Student: The target is an NAD(P)-binding domain-containing protein from Bacillariophyta, possibly just one domain of it: MTESTSSTATTTTTTTTTTTTLVVGATGATGRHVVKQLLERGQSVRAIARSERRMMDALGEGGSGGANAAAAAAEEEEEDGGGGNAEKFTNLSVIEATLLDMSDEELREHVDGCDAVVSCLGHNVTFGGMYGKPRKLVTKAAQRLCAAMIEDRKRRQQERRPEDEGKEMASPRPGKFILMGSDGVANPDGGDDVRPGKERVAIGMIRALVPPHRDNEGAAKFLHDMGSKQETSALEWCVVRPTDLIDGEVSKFDLFTKPQGSLFGGGVATRSNVAACMVDLILKDELWEEWKFKMPTLINAVE

The starting design is a 70-residue minibinder: SDDYYRWYSSDEAEERRRRELRRKLFEQLMRNGGYYSRRETIRRMLRRFLGGSVDNDDDLQDLIDFFMAL

A model of the two together, with the target as the first chain:
């Protein structure tokens, strides 16, 4: 006798669809939170990382929330050797690679089937990372990832069979591309407030002396120009612009359409809040509809 | 029950919250003496513009020293 009634099988099937998200910059201080939080929410994650061990270490530091494989992955060293006993997550796939060294075809294969792509890439803060190549890591990654997402959605559209016309079918949703930016990067649409002269001087010095800032500006401009002109239904984007990034727990935060304060003043964004925002942009349609094609600034609530 | 985030459905509501936030942040600054040292100012600027690249403040130490020497 098999009796198990799905709770709504007789009236409606309201199952939660599992998303698949590609995360680049996944081992970074913010990216690890994105991976961790998606996994805690039962979602599938593909993480591009140069080292699977570093990815697993990043996920272990904060404690993995409730993943059913966590207990099995907490094994001791085996007495006879064999493989390491890094914690395994059934919904996580780690792609050991350097993103910009991948061919376009390899990248497309990893983007294929993803609902969303999150970029938490940043330059290394060493002088070699800041002044060496690639100068446009974040911009080039965004360009290549968005192109791959668009091509994937076009292929899915072409694969719809003519016999399926007239039938109710879920249209492929546009891919979601979410970039972590900085509230020091102006929205190219001109909607941000004009900054005071001291701030303009400071930004000018950063632009001249800190090449990664120009890269972040270039990525934001690329997305702005692409979204305005492409008008395809293949890809939607959002740039999250956190304030002064620090570590901390998930807490209450505000999203604003434009920067809210002085570059020299207070206000912080915890990396876990940035990740929580990005995760909910993926998972909650209301939030995505409000913020797609925008560059919200994120700041922790001040009570 | 409640989401961790808030956003504002009108420009007026958003601007009211932005003003309130600026006031609270200004009050925090004034309780702290109304001043950051030059080094702390540089650290906060670099953290803001490079935050995605920075795992902690120690990662920025060489850049802070470079900017302090300018």
């Amino acid at each position: 006798m098999t009796e198990s009634t799905s709770s709504t099988a007789t009236t409606t099937t309201t199952t939660t669809t599992t998303t698949t998200t590609l995360v680049v910059g996944a081992t970074g201080a913010t990216g690890r939170h994105v991976v961790k939080q998606l996994l805690e929410r039962g979602q599938s994650v593909r993480a591009i990382a140069r080292s699977e061990r570093r990815m697993m270490d990043a996920l272990g530091e904060g404690g993995s929330g409730g993943a059913n494989a966590a207990a099995a992955a907490a094994e001791e060293e085996e007495e006879d050797g064999g493989g390491g006993n890094a914690e395994k997550f059934t919904n996580l796939s780690v792609i050991e690679a350097t993103l910009l060294d991948m061919s376009d075809e390899e990248l497309r294969e990893h983007v294929d089937g993803c609902d969303a792509v999150v970029s938490c890439l940043g330059h290394n803060v060493t002088f070699g990372g800041m002044y060496g190549k690639p100068r446009k890591l974040v911009t080039k990654a965004a360009q290549r990832l968005c192109a791959a997402m668009i091509e994937d959605r076009k292929r899915r559209q072409q694969e719809r069979r003519p016999e399926d016309e007239g039938k109710e079918m879920a249209s492929p949703r546009p891919g979601k591309f979410i970039l972590m930016g900085s509230d020091g990067v102006a929205n190219p649409d001109g909607g941000d407030d004009v900054r005071p002269g001291k701030e303009r001087v400071a930004i000018g010095m950063i632009r001249a002396l800190v090449p990664p800032h120009r890269d972040n500006e270039g990525a934001a401009k690329f997305l702005h120009d692409m979204g305005s002109k492409q008008e395809t239904s293949a890809l939607e984007w959002c740039v999250v612009r956190p304030t002064d990034l620090i570590d901390g727990e998930v807490s209450k935060f505000d999203l604003f359409t434009k920067p809210q304060g002085s570059l020299f003043g207070g206000g912080v964004a915890t990396r876990s809040n940035v990740a929580a925002c990005m995760v909910d942009l993926i998972l909650k349609d209301e939030l995505w509809e409000e913020w797609k094609f925008k560059m919200p600034t994120l700041i922790n609530a001040v009570e | 029950s409640d989401d961790y985030y808030r956003w504002y459905s009108s420009d007026e509501a958003e601007e009211r919250r932005r003003r309130e936030l600026r006031r609270k942040l200004f009050e925090q600054l004034m309780r702290n003496g109304g001043y950051y040292s030059r080094r702390e100012t540089i650290r906060r600027m670099l953290r803001r513009f490079l935050g995605g690249s920075v795992d902690n403040d120690d990662d920025l130490q060489d850049l802070i020293d470079f900017f302090m020497a300018l």

How does it sit?

Tutor: Its opening loop runs along the target strand carrying Phe253, and its first helix lies over target Phe256. The second helix sets arginines against target Asp183 and Asp244, and Phe49 among target Ile203, Ile206 and Leu263. The third helix covers target Phe127 and Met130. All structures and binding outcomes here are computed, and none has been measured.

Student: Consider W7T/L21V. Binder Trp7 rests on target Glu286, Leu287, Glu290 and Trp291, and Leu21 on target Phe256, Gln260, Ile299 and Val302. Does the pair raise, lower or preserve predicted binding?

Tutor: It raises it, and this variant becomes the working design. Thr7 only grazes Glu290, Val21 keeps just Phe256, and binder Arg6 loses its backbone hydrogen bonds to the strand. These losses don't explain the gain, and neither substitution can be credited alone.

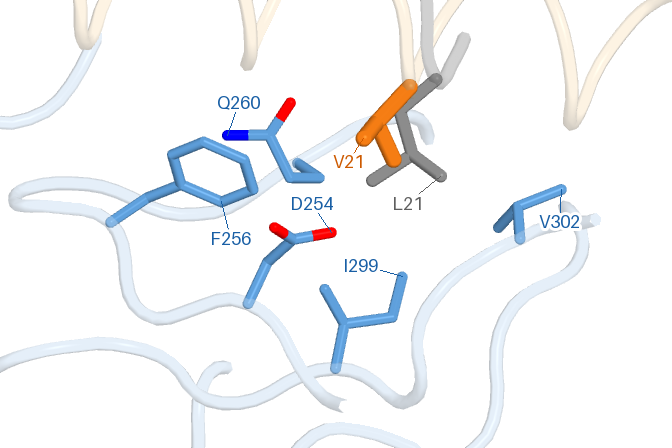
L21V near target Phe256, Gln260, Ile299 and Val302, with the old side chain gray, the new one orange and target residues blue. Here and below, any dashes link polar atoms that lie close in one sampled model; a bond that most other predictions lack is treated as absent in the text.

Student: Binder Arg17, in the first helix, forms a salt bridge with target Asp254 and leans on Phe256. Is R17M a favourable change?

Tutor: No, it is predicted to be strongly unfavourable. Met17 finds no steady contact, the pose shifts, and binder Tyr4 loses its backbone bond to target Phe253. Methionine offers the aspartate neither charge nor a hydrogen-bond donor, which may loosen this region.

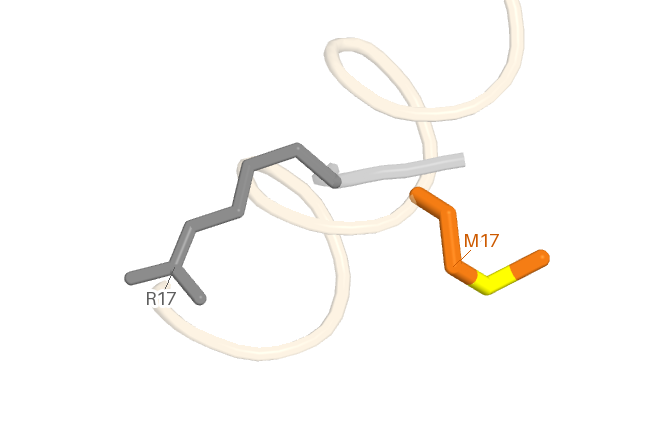
R17M, with the earlier binder overlaid on the variant's pose and no target residue near enough to draw.

Student: Would K24L/F49M help or hurt? Binder Lys24 lies against target Val302 and Glu303, while Phe49 sits among target Gly184, Ile203, Ile206, His213 and Leu263.

Tutor: It hurts predicted binding badly. Met49 keeps those neighbours, though its backbone hydrogen bond moves from target Asn216 to Ser182. Leu24 has no lasting contact. Losing the lysine beside an acidic residue is a plausible cause, but the two effects aren't separated.

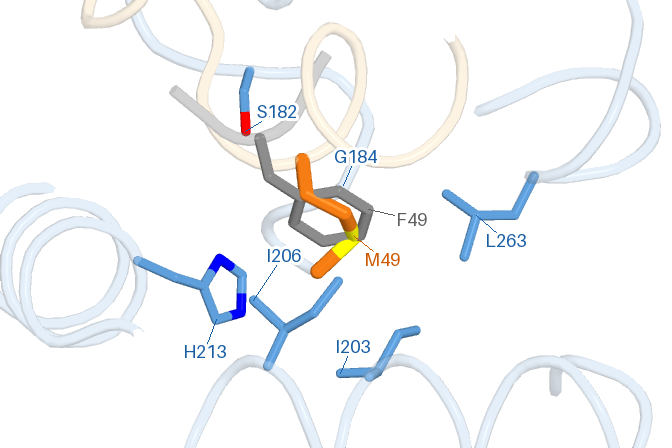
F49M among target Gly184, Ile203, Ile206, His213 and Leu263.

Student: Binder Glu14, in the first helix, touches target Phe256 and hydrogen-bonds to the side chain and backbone of Thr257. Explain what E14A does to binding.

Tutor: It severely impairs it in the prediction. Ala14 makes no stable contact, and binder Arg18 loses its bond to the backbone of target Pro259. The glutamate probably pins the helix to this loop, which a methyl group cannot do.

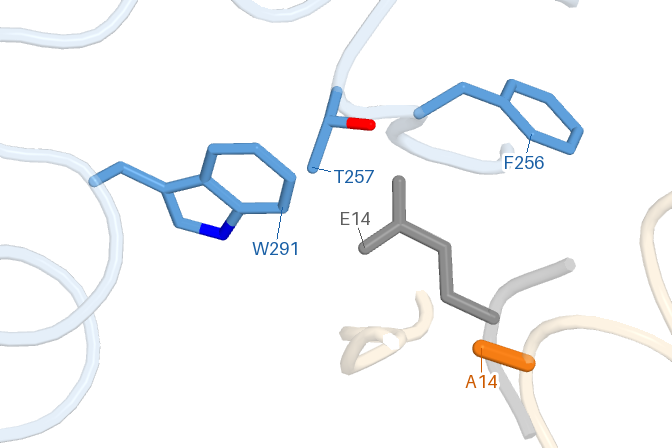
E14A near target Phe256 and Thr257.

Student: True or false: with K24M alone, replacing the lysine against target Val302 and Glu303, the binder is predicted to bind less well than the working design.

Tutor: True, far less well. Met24 keeps Val302 but not Glu303, and binder Tyr4 slips off target Phe253. Both hydrophobic replacements lose Glu303, so a positive charge may matter here, although no salt bridge is modelled.

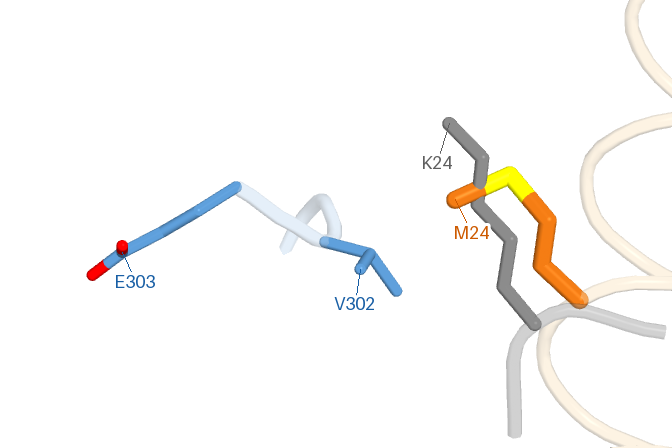
K24M beside target Val302 and Glu303.

Student: Consider V21L/M45L. Binder Val21 touches target Phe256, and Met45, in the second helix, touches target Leu263 and Phe264. Does predicted binding rise, fall or hold?

Tutor: It falls steeply. Leu21 regains Gln260, Ile299 and Val302, Leu45 keeps only Phe264, and binder Arg18 loses its bond to target Pro259. The larger residue at 21 may sit less well, or branched leucine may fit worse than flexible methionine at 45. Extra contacts evidently guarantee nothing.

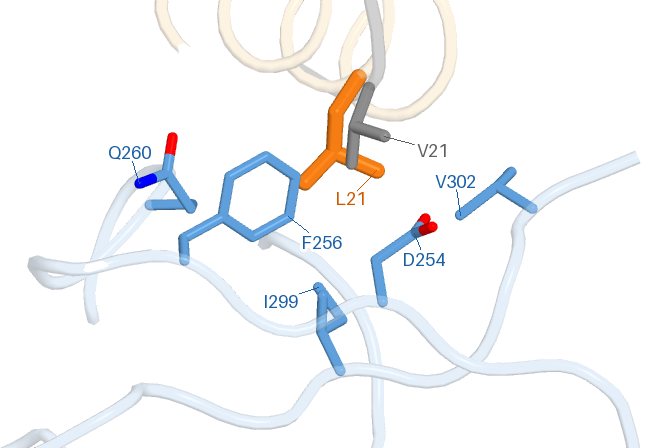
V21L near target Phe256, Gln260, Ile299 and Val302.

Student: Binder Arg22 just brushes target Asp193 and Gln260, and Leu50 nestles against target Met130, Val210 and Pro212. Could you say whether R22F/L50W is favourable?

Tutor: No, it is predicted to be very unfavourable. The complex can't be placed with confidence, so there are no new contacts to trust. Tryptophan could be too bulky for the leucine's site, but that is a guess, and Phe22 may contribute.

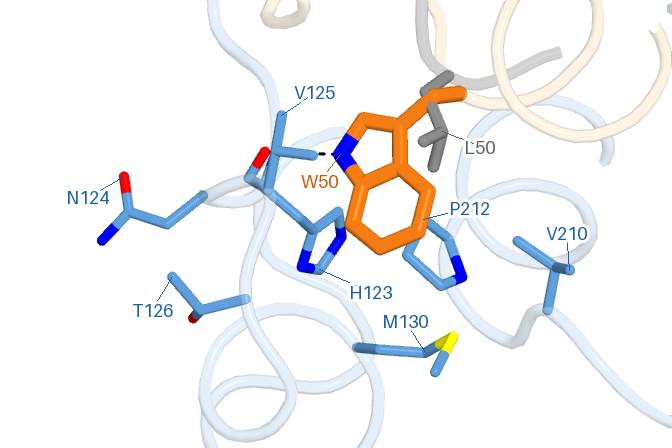
L50W near target Met130, Val210 and Pro212.

Student: Would R18F/L50A help or hurt? Besides trimming that leucine, it replaces binder Arg18, which pairs with target Asp193, bonds to the Pro259 backbone and lies along Phe256, Lys258 and Gln260.

Tutor: It hurts greatly in the model. Phe18 touches only Gln260, Ala50 loses Val210, and binder Glu14 loses its bond to the backbone of target Thr257. A rigid ring may disturb this polar loop, or alanine may underfill its hydrophobic site.

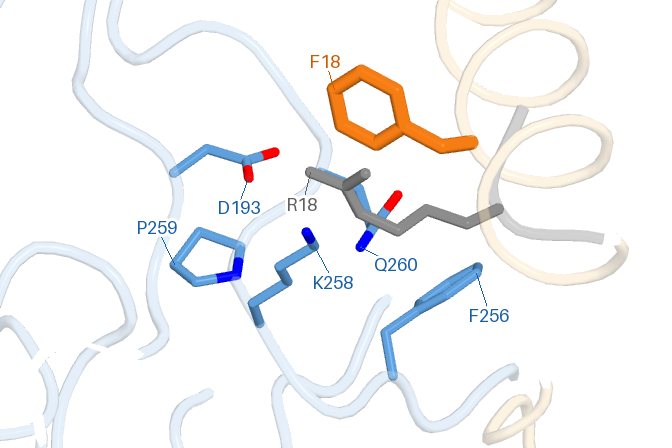
R18F near target Asp193, Phe256, Lys258, Pro259 and Gln260.

Student: Binder Arg44, in the second helix, makes a salt bridge with target Asp244. Explain what R44K does.

Tutor: It leaves predicted binding essentially unchanged, so the working design keeps arginine. Lys44 makes the same bridge, suggesting that either long, positive side chain serves.

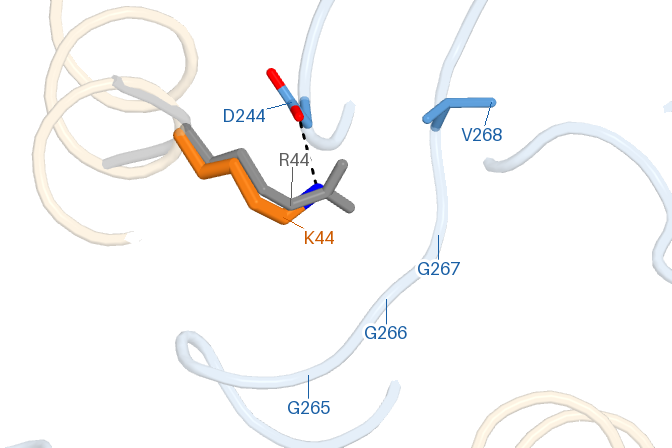
R44K beside target Asp244.

Student: Binder Tyr4, in the opening loop, lies on target Val250, Ser251 and Phe253, with a backbone hydrogen bond to Phe253. True or false: Y4I weakens predicted binding.

Tutor: False; it is about as good, though not carried forward. Ile4 gives up Ser251 but keeps the rest. Backbone pairing and a hydrophobic side chain appear sufficient, without the ring.

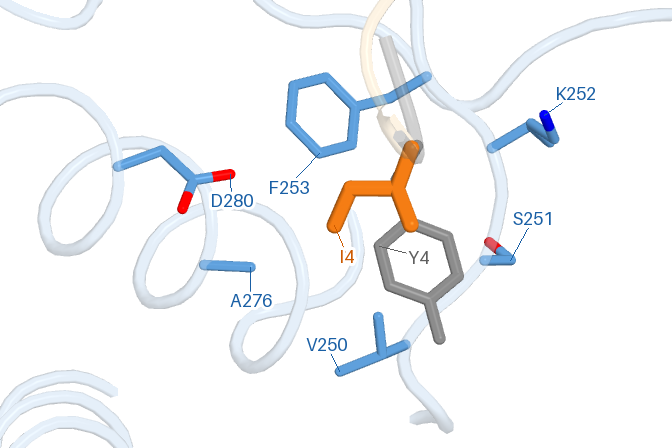
Y4I near target Val250, Ser251 and Phe253.

Student: Consider L70S. The binder's terminal leucine skims target Leu209. Does the substitution raise, lower or preserve predicted binding?

Tutor: It roughly preserves it, and the working design stands. Ser70 makes no consistent contact, but the leucine probably contributed little.

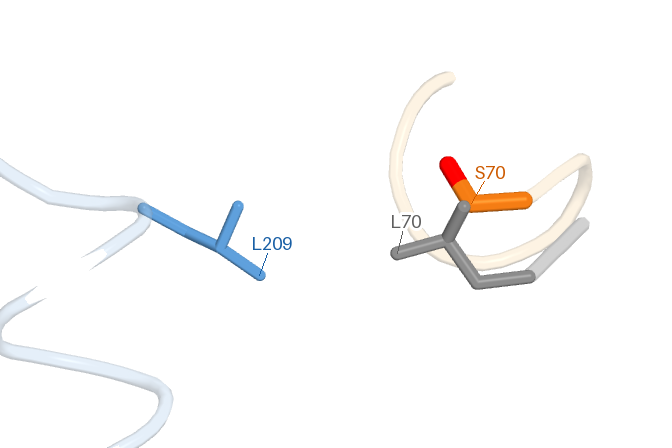
L70S near target Leu209.

Student: Binder Tyr5 contacts target Phe253, Asp280 and Leu287, and Leu63, in the third helix, contacts target Val125, Phe127 and Met130. Is Y5E/L63P favourable?

Tutor: No, it is predicted to be unfavourable. Glu5 holds no contact, binder Tyr4 loses its backbone pairing, and Pro63 keeps only Met130. Glutamate may be repelled by Asp280, and proline tends to disrupt helices; either could be responsible.

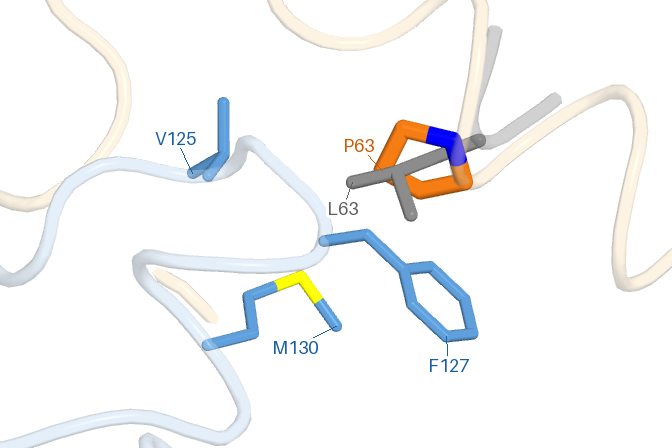
L63P near target Val125, Phe127 and Met130.

Student: Would R17Q/R18S help or hurt? These are the binder arginines that pair with target Asp254 and Asp193.

Tutor: Neither, really: predicted binding is similar, and the arginines stay. Gln17 hydrogen-bonds to Asp254, Ser18 to target Gln260, and both touch Phe256. Binder Arg22 takes over the bond to target Pro259. So these salt bridges look dispensable when polar contacts replace them, which methionine and phenylalanine did not provide.

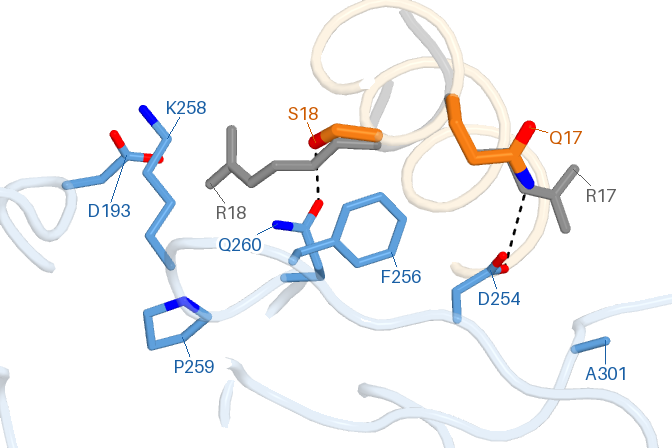
R17Q/R18S near target Asp193, Asp254, Phe256, Pro259 and Gln260.

Student: Binder Gly52, in the loop after the second helix, lightly touches target Cys120, Gly122, Met180 and Leu245, and Leu70 skims Leu209. Explain what G52F/L70Y does.

Tutor: It impairs predicted binding. Phe52 presses against target Leu121, Gly122, Met180 and Asn216, while binder Arg47 loses its bond to the Leu245 backbone. Tyr70 has no steady partner. Since position 70 tolerated serine, crowding at 52 seems likelier, though that isn't isolated.

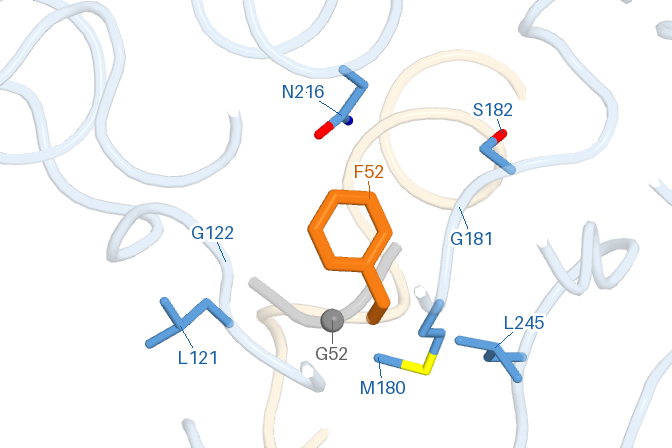
G52F near target Leu121, Gly122, Met180, Asn216 and Leu245.

Student: Binder Phe67, in the third helix, rests on target Leu209 and Val210. True or false: F67V is predicted to bind less well than the working design.

Tutor: False; it does about as well, and isn't adopted. Val67 loses those contacts, and binder Leu60 and Leu63 let go of target Val125 and Phe127, respectively. This edge of the interface seems forgiving.

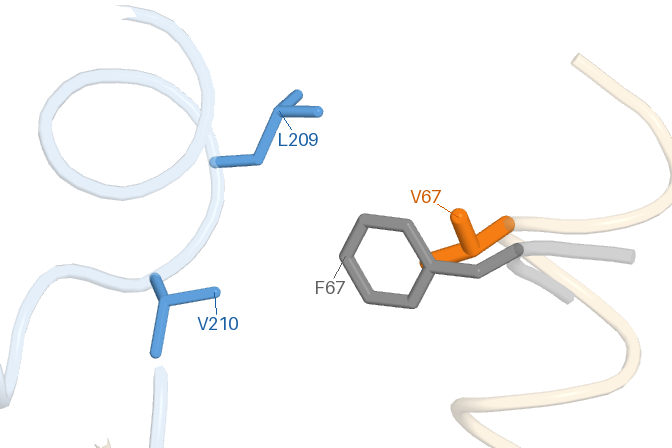
F67V near target Leu209 and Val210.

Student: Consider G52P, at the loop glycine lightly touching target Cys120, Gly122, Met180 and Leu245. Does it raise, lower or preserve predicted binding?

Tutor: It raises it, and becomes the working design. Pro52 settles against Met180. Its compact ring probably adds hydrophobic contact without phenylalanine's bulk, and may stiffen the loop.

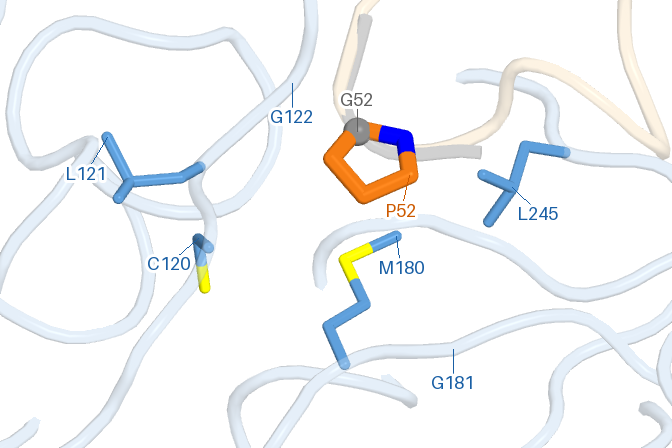
G52P near target Cys120, Gly122, Met180 and Leu245.

Student: Which design comes out best overall?

Tutor: The one carrying W7T/L21V/G52P, which has a confidently modelled interface and better predicted binding than the start: SDDYYRTYSSDEAEERRRREVRRKLFEQLMRNGGYYSRRETIRRMLRRFLGPSVDNDDDLQDLIDFFMAL

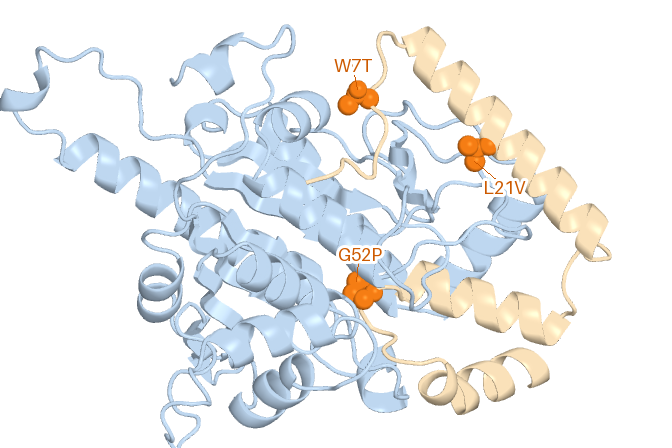
The final complex, with the target pale blue, the binder pale orange and side chains that differ from the start as orange spheres.

Student: What does this target want from a binder?

Tutor: The predictions favour a first helix held by polar residues: Glu14 bonding to target Thr257, a hydrogen-bond donor at 17 for target Asp254, and Lys24 beside target Glu303. Position 18 accepts arginine or, alongside Gln17, serine. They also favour backbone pairing from a hydrophobic residue at 4, either arginine or lysine at 44 facing target Asp244, and proline at 52 against target Met180. Thr7 and Val21 are supported as a pair.

Binder Arg47 and Arg48 pair with target aspartates but were never varied. Tyr5, Met45, Phe49, Leu50 and Leu63 supply hydrophobic packing and look worth keeping, though each changed only alongside another substitution. Positions 67 and 70 tolerate smaller residues. The predictions argue against hydrophobic replacements at 14, 17 and 24 and, less certainly, against large rings at 18, 22, 50 and 52 or proline within the third helix.